The target is a multi-sensor hybrid histidine kinase from Chloroflexus, possibly just one domain of it.

Target sequence: MASGMIVTDAGADQPIVFVNRAFSTITGYAPNEVLGRNARFLQGPQTDAATVARLREAIAAARPIQERILNYRKDGQPFWNQLSISPVRDETGNVVAFVGVKTDVTAHHHHHH

Starting minibinder: PPEEAKELLKDLREAAGAEKVPLARLIKLAAKVFIVKAKYPLSQEVIDEFRSLLTEIDKKFPPEKVKTVEELQEILR

Computed backbone of the complex, before any changes:
């Protein structure tokens, strides 16, 4: 199973602009349900606030980061997301997007259909 | 459309025509789309073609994983 992948705009609040098929399989959301939204909608009641704060700080600093964060499928089932995020920079160094990729092998057990 | 956008369309069409496309290549091509889109005032037709091609490429790759943030950074360089 391929890693789930999202691309966001670099602009304020980083709306999703592309997701791959693996993302939809893992989360239960179709692309038209997520485009234009910040990916924080995947978080829920038990998501660790300190982890969210570190992600927010890294994005604001345009710094690559890897965190294990609790996310929720469309049907409400929790899963662990080993999330790797990196900025996309143009040739002058300007951040034009972020790419986020799910890498957590443990989450396979929570994503089986 | 600008020459850089034409070159990217060619790369996207080539990948869309391939038998299989590695996930790393999809990630790199998607990053290039958003770089070119941010750089030039592209027509909606070109933007729609970019997105359509990325969707088609996404249908073609075997199960693959990106394991680390360092691997992701290398793909995006």
């Amino acid at each position: 199973m391929a890693s789930g992948m999202i691309v966001t705009d670099a602009g304020a609040d980083q709306p999703i602009v592309f997701v791959n098929r693996a993302f939809s399989t893992i989360t239960g959301y179709a692309p038209n349900e997520v485009l234009g939204r910040n990916a924080r909608f995947l978080q829920g009641p038990q998501t660790d606030a300190a982890t969210v704060a570190r992600l927010r700080e890294a994005i604001a600093a345009a710094r690559p980061i890897q965190e294990r964060i609790l996310n929720y499928r469309k049907d409400g089932q929790p899963f662990w997301n080993q999330l790797s995020i990196s900025p996309v920079r143009d040739e002058t160094g300007n951040v034009v997007a972020f790419v986020g990729v799910k890498t957590d092998v443990t989450a396979h057990h929570h994503h089986h259909h | 459309p600008p020459e850089e956008a034409k070159e990217l369309l060619k790369d996207l069409r080539e990948a869309a025509g391939a038998e299989k496309v590695p996930l790393a290549r999809l990630i790199k091509l998607a990053a290039k789309v958003f770089i070119v889109k941010a750089k030039y005032p592209l027509s909606q037709e070109v933007i729609d073609e970019f997105r359509s091609l990325l969707t088609e490429i996404d249908k073609k790759f075997p199960p693959e994983k990106v394991k680390t943030v360092e691997e992701l950074q290398e793909i995006l360089r």

Every structure and every effect on binding described here comes from computation rather than experiment.

The first design carries Ala38Leu, in the binder's second helix, where the alanine rests against target Val96. Against the target, this form is predicted to perform far worse than the starting sequence, which remains the template, meaning the best design so far and the basis for the next edit. The leucine finds no stable partner. Binder Ala30 picks up target Phe18, but the binder's Phe34, Ile35 and Phe61 lose the target's Val7, Asp90 and Ala2, respectively. My reading is that there is room here for a methyl group, and that a larger side chain makes the binder sit differently.

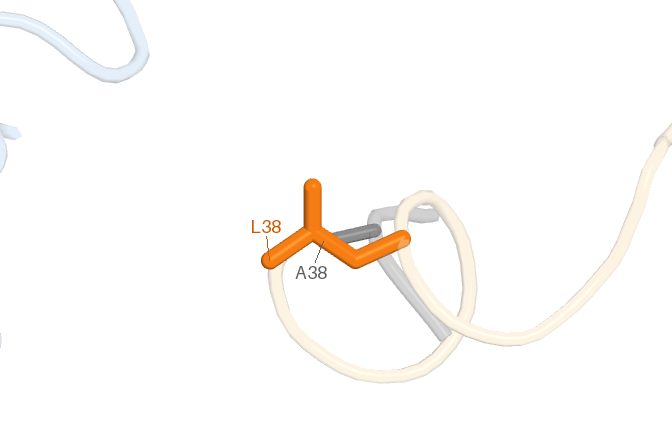
Ala38Leu with the old binder laid onto the new pose, the old side chain in gray and the new in orange; target residues, blue in close-ups, are too distant to appear here. These views use one predicted model apiece and draw its polar contacts as dashes; the discussion ignores those that don't recur across predictions.

Arg51Phe, in the third helix, replaces an arginine that only grazes target Val17. In the model, the edit renders the binder more potent at binding the target, so it joins the template. The new ring lies against target Phe18, and binder Phe34 adds a contact with target Ala97. This patch of the target is nonpolar, so the gain may owe as much to removing a poorly suited charge as to adding a ring.

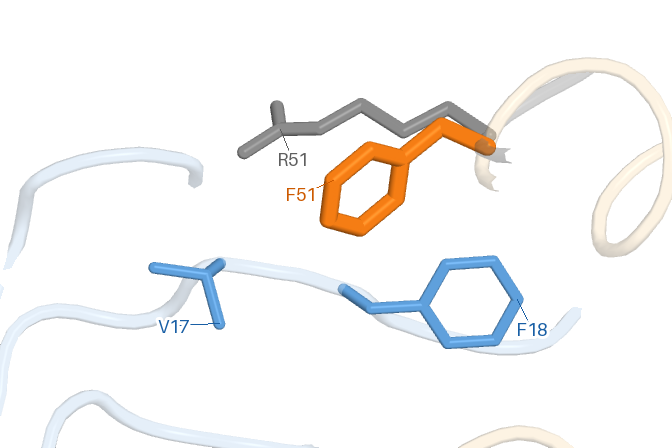
Arg51Phe, shown with target Val17 and Phe18.

Val69Asp sits in the fourth helix. The valine nestles among target Pro64, Ile65, Gln66 and Ser84, and its backbone hydrogen bonds to that glutamine and serine. All told, the variant is expected to bind the target about as strongly as the template, which keeps its valine. The aspartate retains only the packing against target Gln66, and binder Leu72 loses target Ile85. Meanwhile, binder Val66 gains a backbone hydrogen bond with target Asp104, which may help offset the losses.

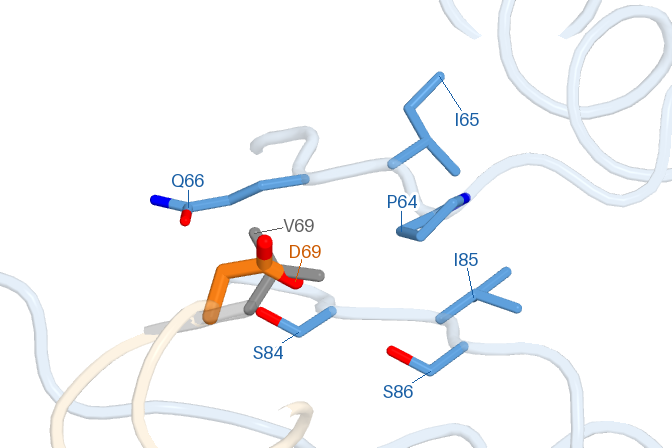
Val69Asp, with target Pro64 through Gln66 and Ser84 through Ser86.

Glu64Ile changes the binder's loop between the third and fourth helices, where the glutamate's backbone hydrogen bonds to the backbone of target Ser3. The prediction flags a large loss of affinity, and the edit is dropped. The isoleucine keeps that bond and adds further backbone bonding to the same serine. Farther away, binder Leu23 loses target Ser3, binder Ile35 loses target Val88, and the salt bridge from binder Lys39 to target Glu91 disappears. The glutamate side chain may help the loop position the rest of the binder, though that is only an inference.

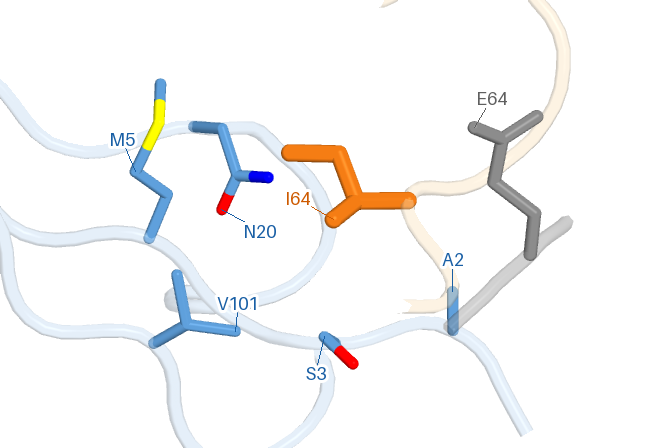
Glu64Ile, with target Ala2, Ser3, Met5, Asn20 and Val101.

Back in the second helix, Phe34Arg replaces a ring that touches target Val7, Val17 and Ala97. According to the prediction, this variant binds the target far worse than the template, so it is set aside. The arginine still reaches target Val17 and forms a salt bridge with target Asp9, but gives up the ring's other partners. Contacts shift along the helix: binder Leu26, Ile27 and Ala30 find new ones, while binder Ala31 and Ile35 come off target Val88. A salt bridge apparently cannot pay for putting a charge into this hydrophobic patch.

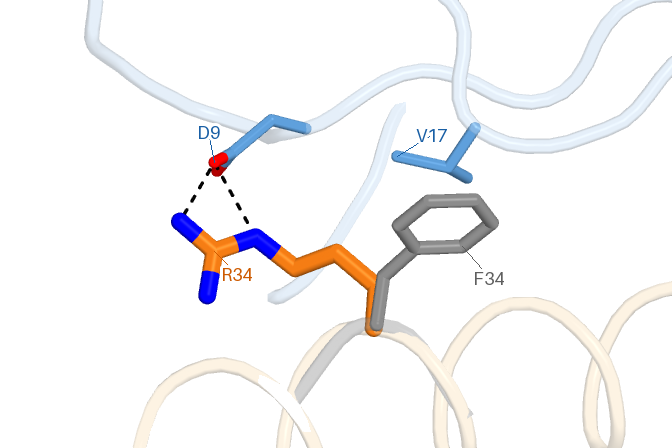
Phe34Arg beside target Asp9 and Val17, with the old binder laid onto the new pose.

Glu64His swaps the loop glutamate, with its backbone link to target Ser3, for a polar ring. Benchmarked against the template, the variant ranks far lower for predicted binding, and the glutamate stays. The backbone bond survives and nothing else visibly changes, so the contacts don't explain the drop. Since isoleucine and histidine both do badly, I suspect the glutamate's charge or its conformational preferences matter.

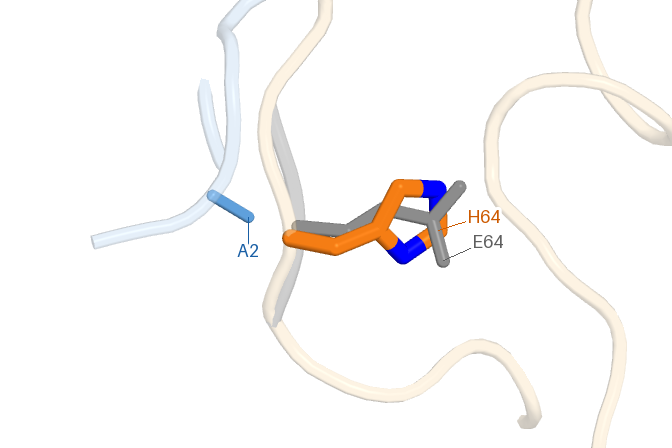
Glu64His, shown with target Ala2.

Leu72Ile moves the branch point of a fourth-helix side chain that lies across target Ser84, Ile85, Ser86 and Val101. Against the target, the isoleucine form is computed to perform worse than the template and is not kept. It holds on to target Ser84 and Val101 only. The preceding loop also changes its grip, with binder Lys65 losing target Met1 and binder Val66 losing its hydrogen bond to target Ser3. New contacts, including a salt bridge from binder Asp58 to target Arg21, do not make up the difference. Leucine's shape probably spans these strand residues better.

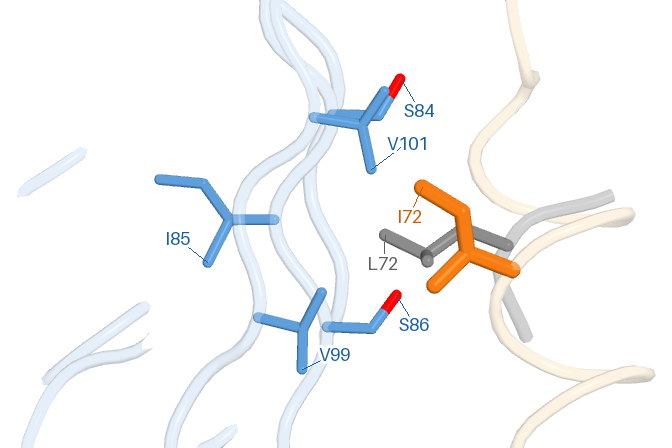
Leu72Ile, with target Ser84, Ile85, Ser86, Val99 and Val101.

Phe34Met puts a flexible side chain in place of the ring that meets target Val7, Val17 and Ala97. The edit is predicted to render the binder more potent, and the template becomes Phe34Met/Arg51Phe. Methionine keeps the same partners. Binder Lys37 gains a salt bridge with target Asp9, binder Phe51 reaches target Val17, and binder Leu72 reaches target Val99, although binder Leu23 loses target Ser3. Unlike arginine, methionine keeps the site nonpolar, and it may let the neighbors settle more comfortably than a rigid ring does.

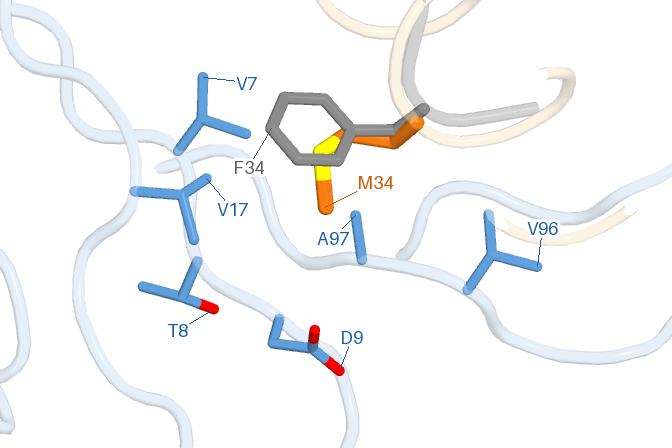
Phe34Met, with target Val7, Thr8, Asp9, Val17, Val96 and Ala97.

Phe51Leu trims the side chain that now touches target Val17 and Phe18. All told, the modelled variant binds the target much as the template does, so phenylalanine stays. Leucine keeps the contact with target Val17 and lets go of Phe18, suggesting that contact between the aromatic rings contributes little.

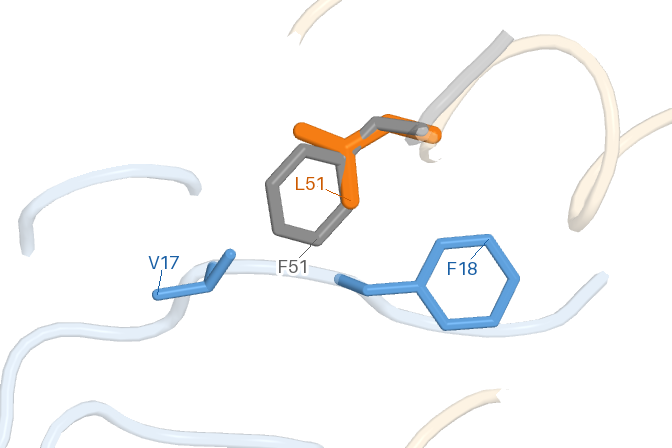
Phe51Leu, shown with target Val17 and Phe18.

Lys67Arg exchanges one positive residue for another in the binder's loop, where the lysine just brushes target Gln66. The calculation flags this as a possible no-op for affinity, and the template is unchanged. Arginine makes only glancing contact with target Gln66 and Ser84. Presumably neither side chain is engaged enough for the swap to matter.

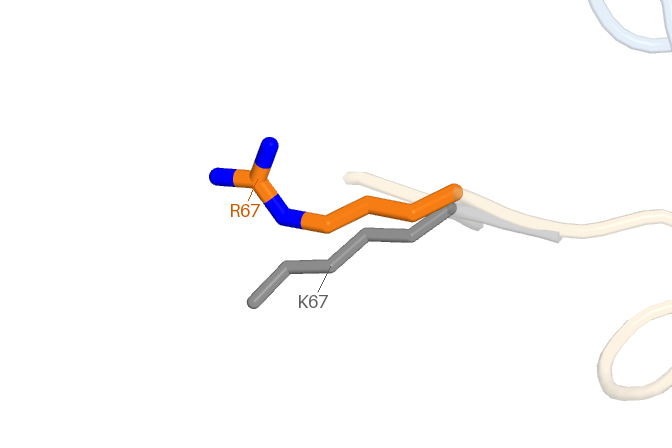
Lys67Arg, with no target residue near enough to be drawn.

Next door, Val66Met alters a residue that leans on target Val101 and hydrogen bonds through its backbone to target Ser3. According to the prediction, the variant binds about the same as the template and is not carried forward. Methionine preserves these interactions, while binder Val69 slips away from target Pro64 and Ile65. Either nonpolar side chain seems adequate, with no net benefit from the extra length.

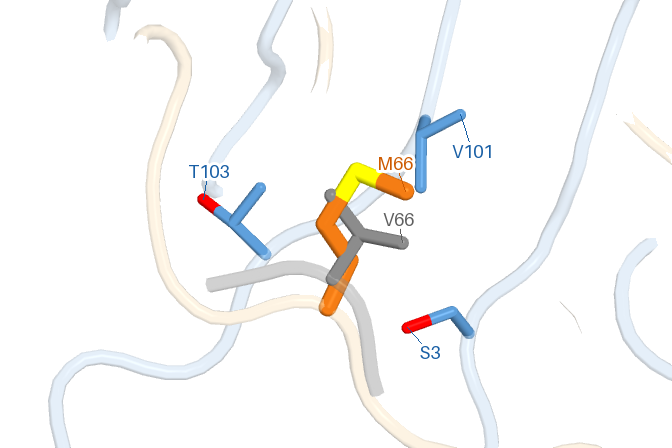
Val66Met, with target Ser3, Val101 and Thr103.

Leu76Arg lies near the binder's C terminus, where the leucine covers target Val88 and Val99. Benchmarked against the template, the variant ranks about equally for computed binding, so leucine remains. Arginine rests against target Ser86 instead, and binder Val69 loses its packing with target Pro64 and Ile65 and its hydrogen bond to target Gln66. The contacts don't explain why this costs so little, though a charge at the end of a helix may be free to reach solvent.

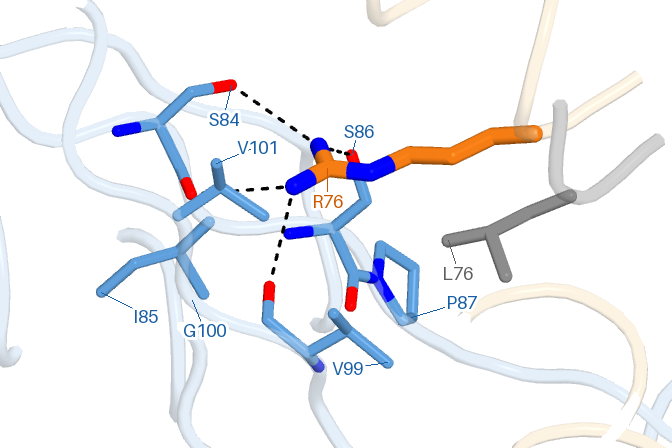
Leu76Arg, with target Ser84 through Pro87 and Val99 through Val101.

Phe61Val shrinks a loop residue just after the third helix, whose ring contacts target Ala2. Against the target, this form is predicted to perform better, making Phe34Met/Arg51Phe/Phe61Val the template. The valine hardly reaches target Ala2, but binder Pro63 now sits against target Met1. The benefit looks indirect: less bulk may let the loop fit more easily against the target's N-terminal end.

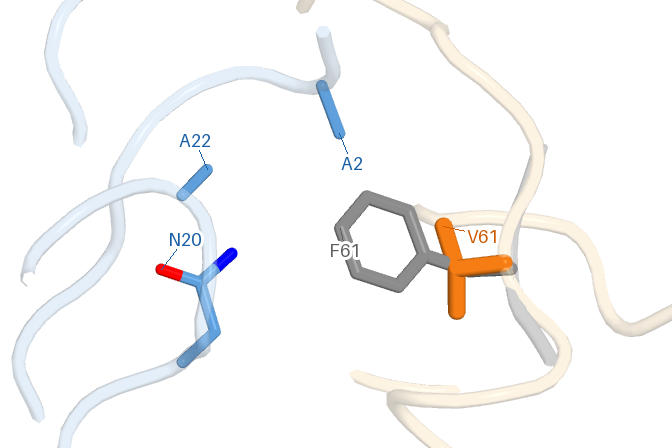
Phe61Val, with target Ala2, Asn20 and Ala22.

Phe51Ala cuts the side chain facing target Val17 and Phe18 down to a methyl group. In the model, this renders the binder neither appreciably more nor less potent, and the template keeps phenylalanine. Alanine has no lasting contact with the target, and the salt bridge from binder Lys37 to target Asp9 is lost. With leucine and alanine each matching phenylalanine, albeit in later templates, the gain from Arg51Phe most plausibly comes from removing the arginine.

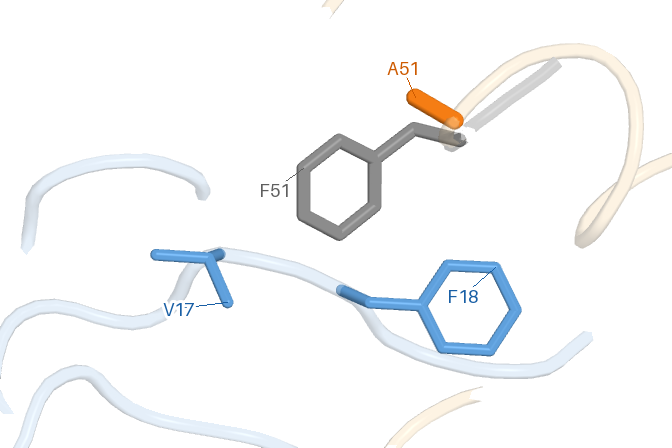
Phe51Ala, shown with target Val17 and Phe18.

Thr55Ser removes a methyl group from a third-helix residue that skims target Phe18. All told, the variant is expected to bind the target no differently to speak of, and threonine stays. Serine touches the same ring just as lightly, so the methyl probably does little at the interface.

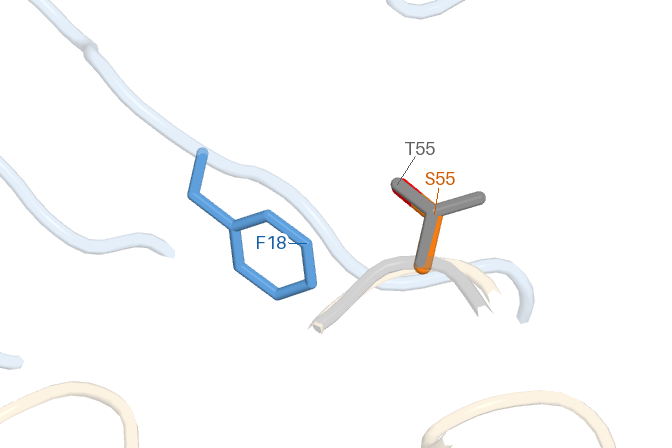
Thr55Ser, shown with target Phe18.

Lys67Ser shortens and neutralizes the loop lysine, which in this template sits loosely beside target Gln66, Thr103 and Asp104. The prediction flags little or no change in affinity, and the edit is left out. Serine has only faint contact with target Gln66, Gln82, Ser84 and Thr103. Taken with the arginine variant, this suggests that neither length nor positive charge is important here.

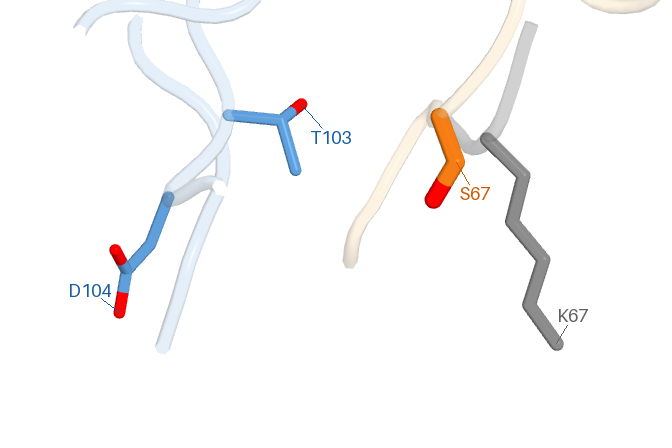
Lys67Ser, with target Thr103 and Asp104.

The best design overall is Phe34Met/Arg51Phe/Phe61Val. It is predicted to bind far better than the starting sequence, and its interface is modelled with confidence.

Final sequence: PPEEAKELLKDLREAAGAEKVPLARLIKLAAKVMIVKAKYPLSQEVIDEFFSLLTEIDKKVPPEKVKTVEELQEILR

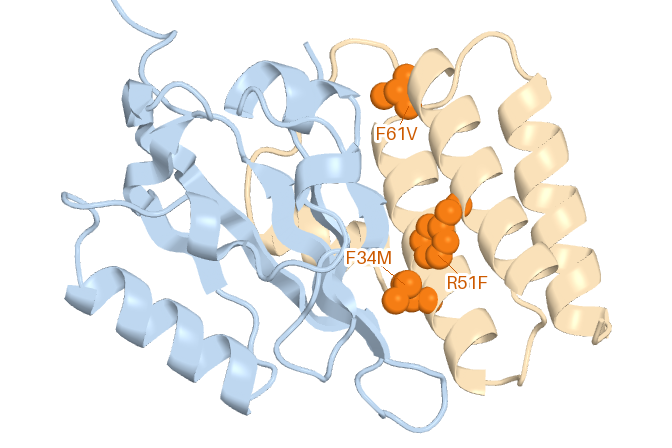
The whole final complex, with the target in pale blue, the binder in pale orange and the side chains of Phe34Met/Arg51Phe/Phe61Val as orange spheres.

For a binder to this target, the predictions favor well-fitted nonpolar side chains against its strands. The clearest preferences are methionine at binder position 34, facing target Val7, Val17 and Ala97; a small alanine at 38, facing target Val96; and leucine at 72, across target Ser84 to Ser86 and Val101. In the binder's loop they favor valine over phenylalanine at 61, and glutamate at 64, even though its visible contact is through the backbone. Binder position 51 does about equally well with a large or small nonpolar residue, and positions 55, 66, 67, 69 and 76 tolerate the substitutions tried.

The modelled interface also includes binder Leu26 and Ile27 on target Met5, binder Ala31 and Ile35 on target Val88, binder Leu54 on target Phe18, and salt bridges from binder Lys37 and Lys39 to target Asp9 and Glu91, though no edit tests those binder residues directly. What the predictions disfavor in the binder is arginine at 34 or 51, extra bulk at 38, isoleucine at 72, and trading the glutamate at 64 for isoleucine or histidine.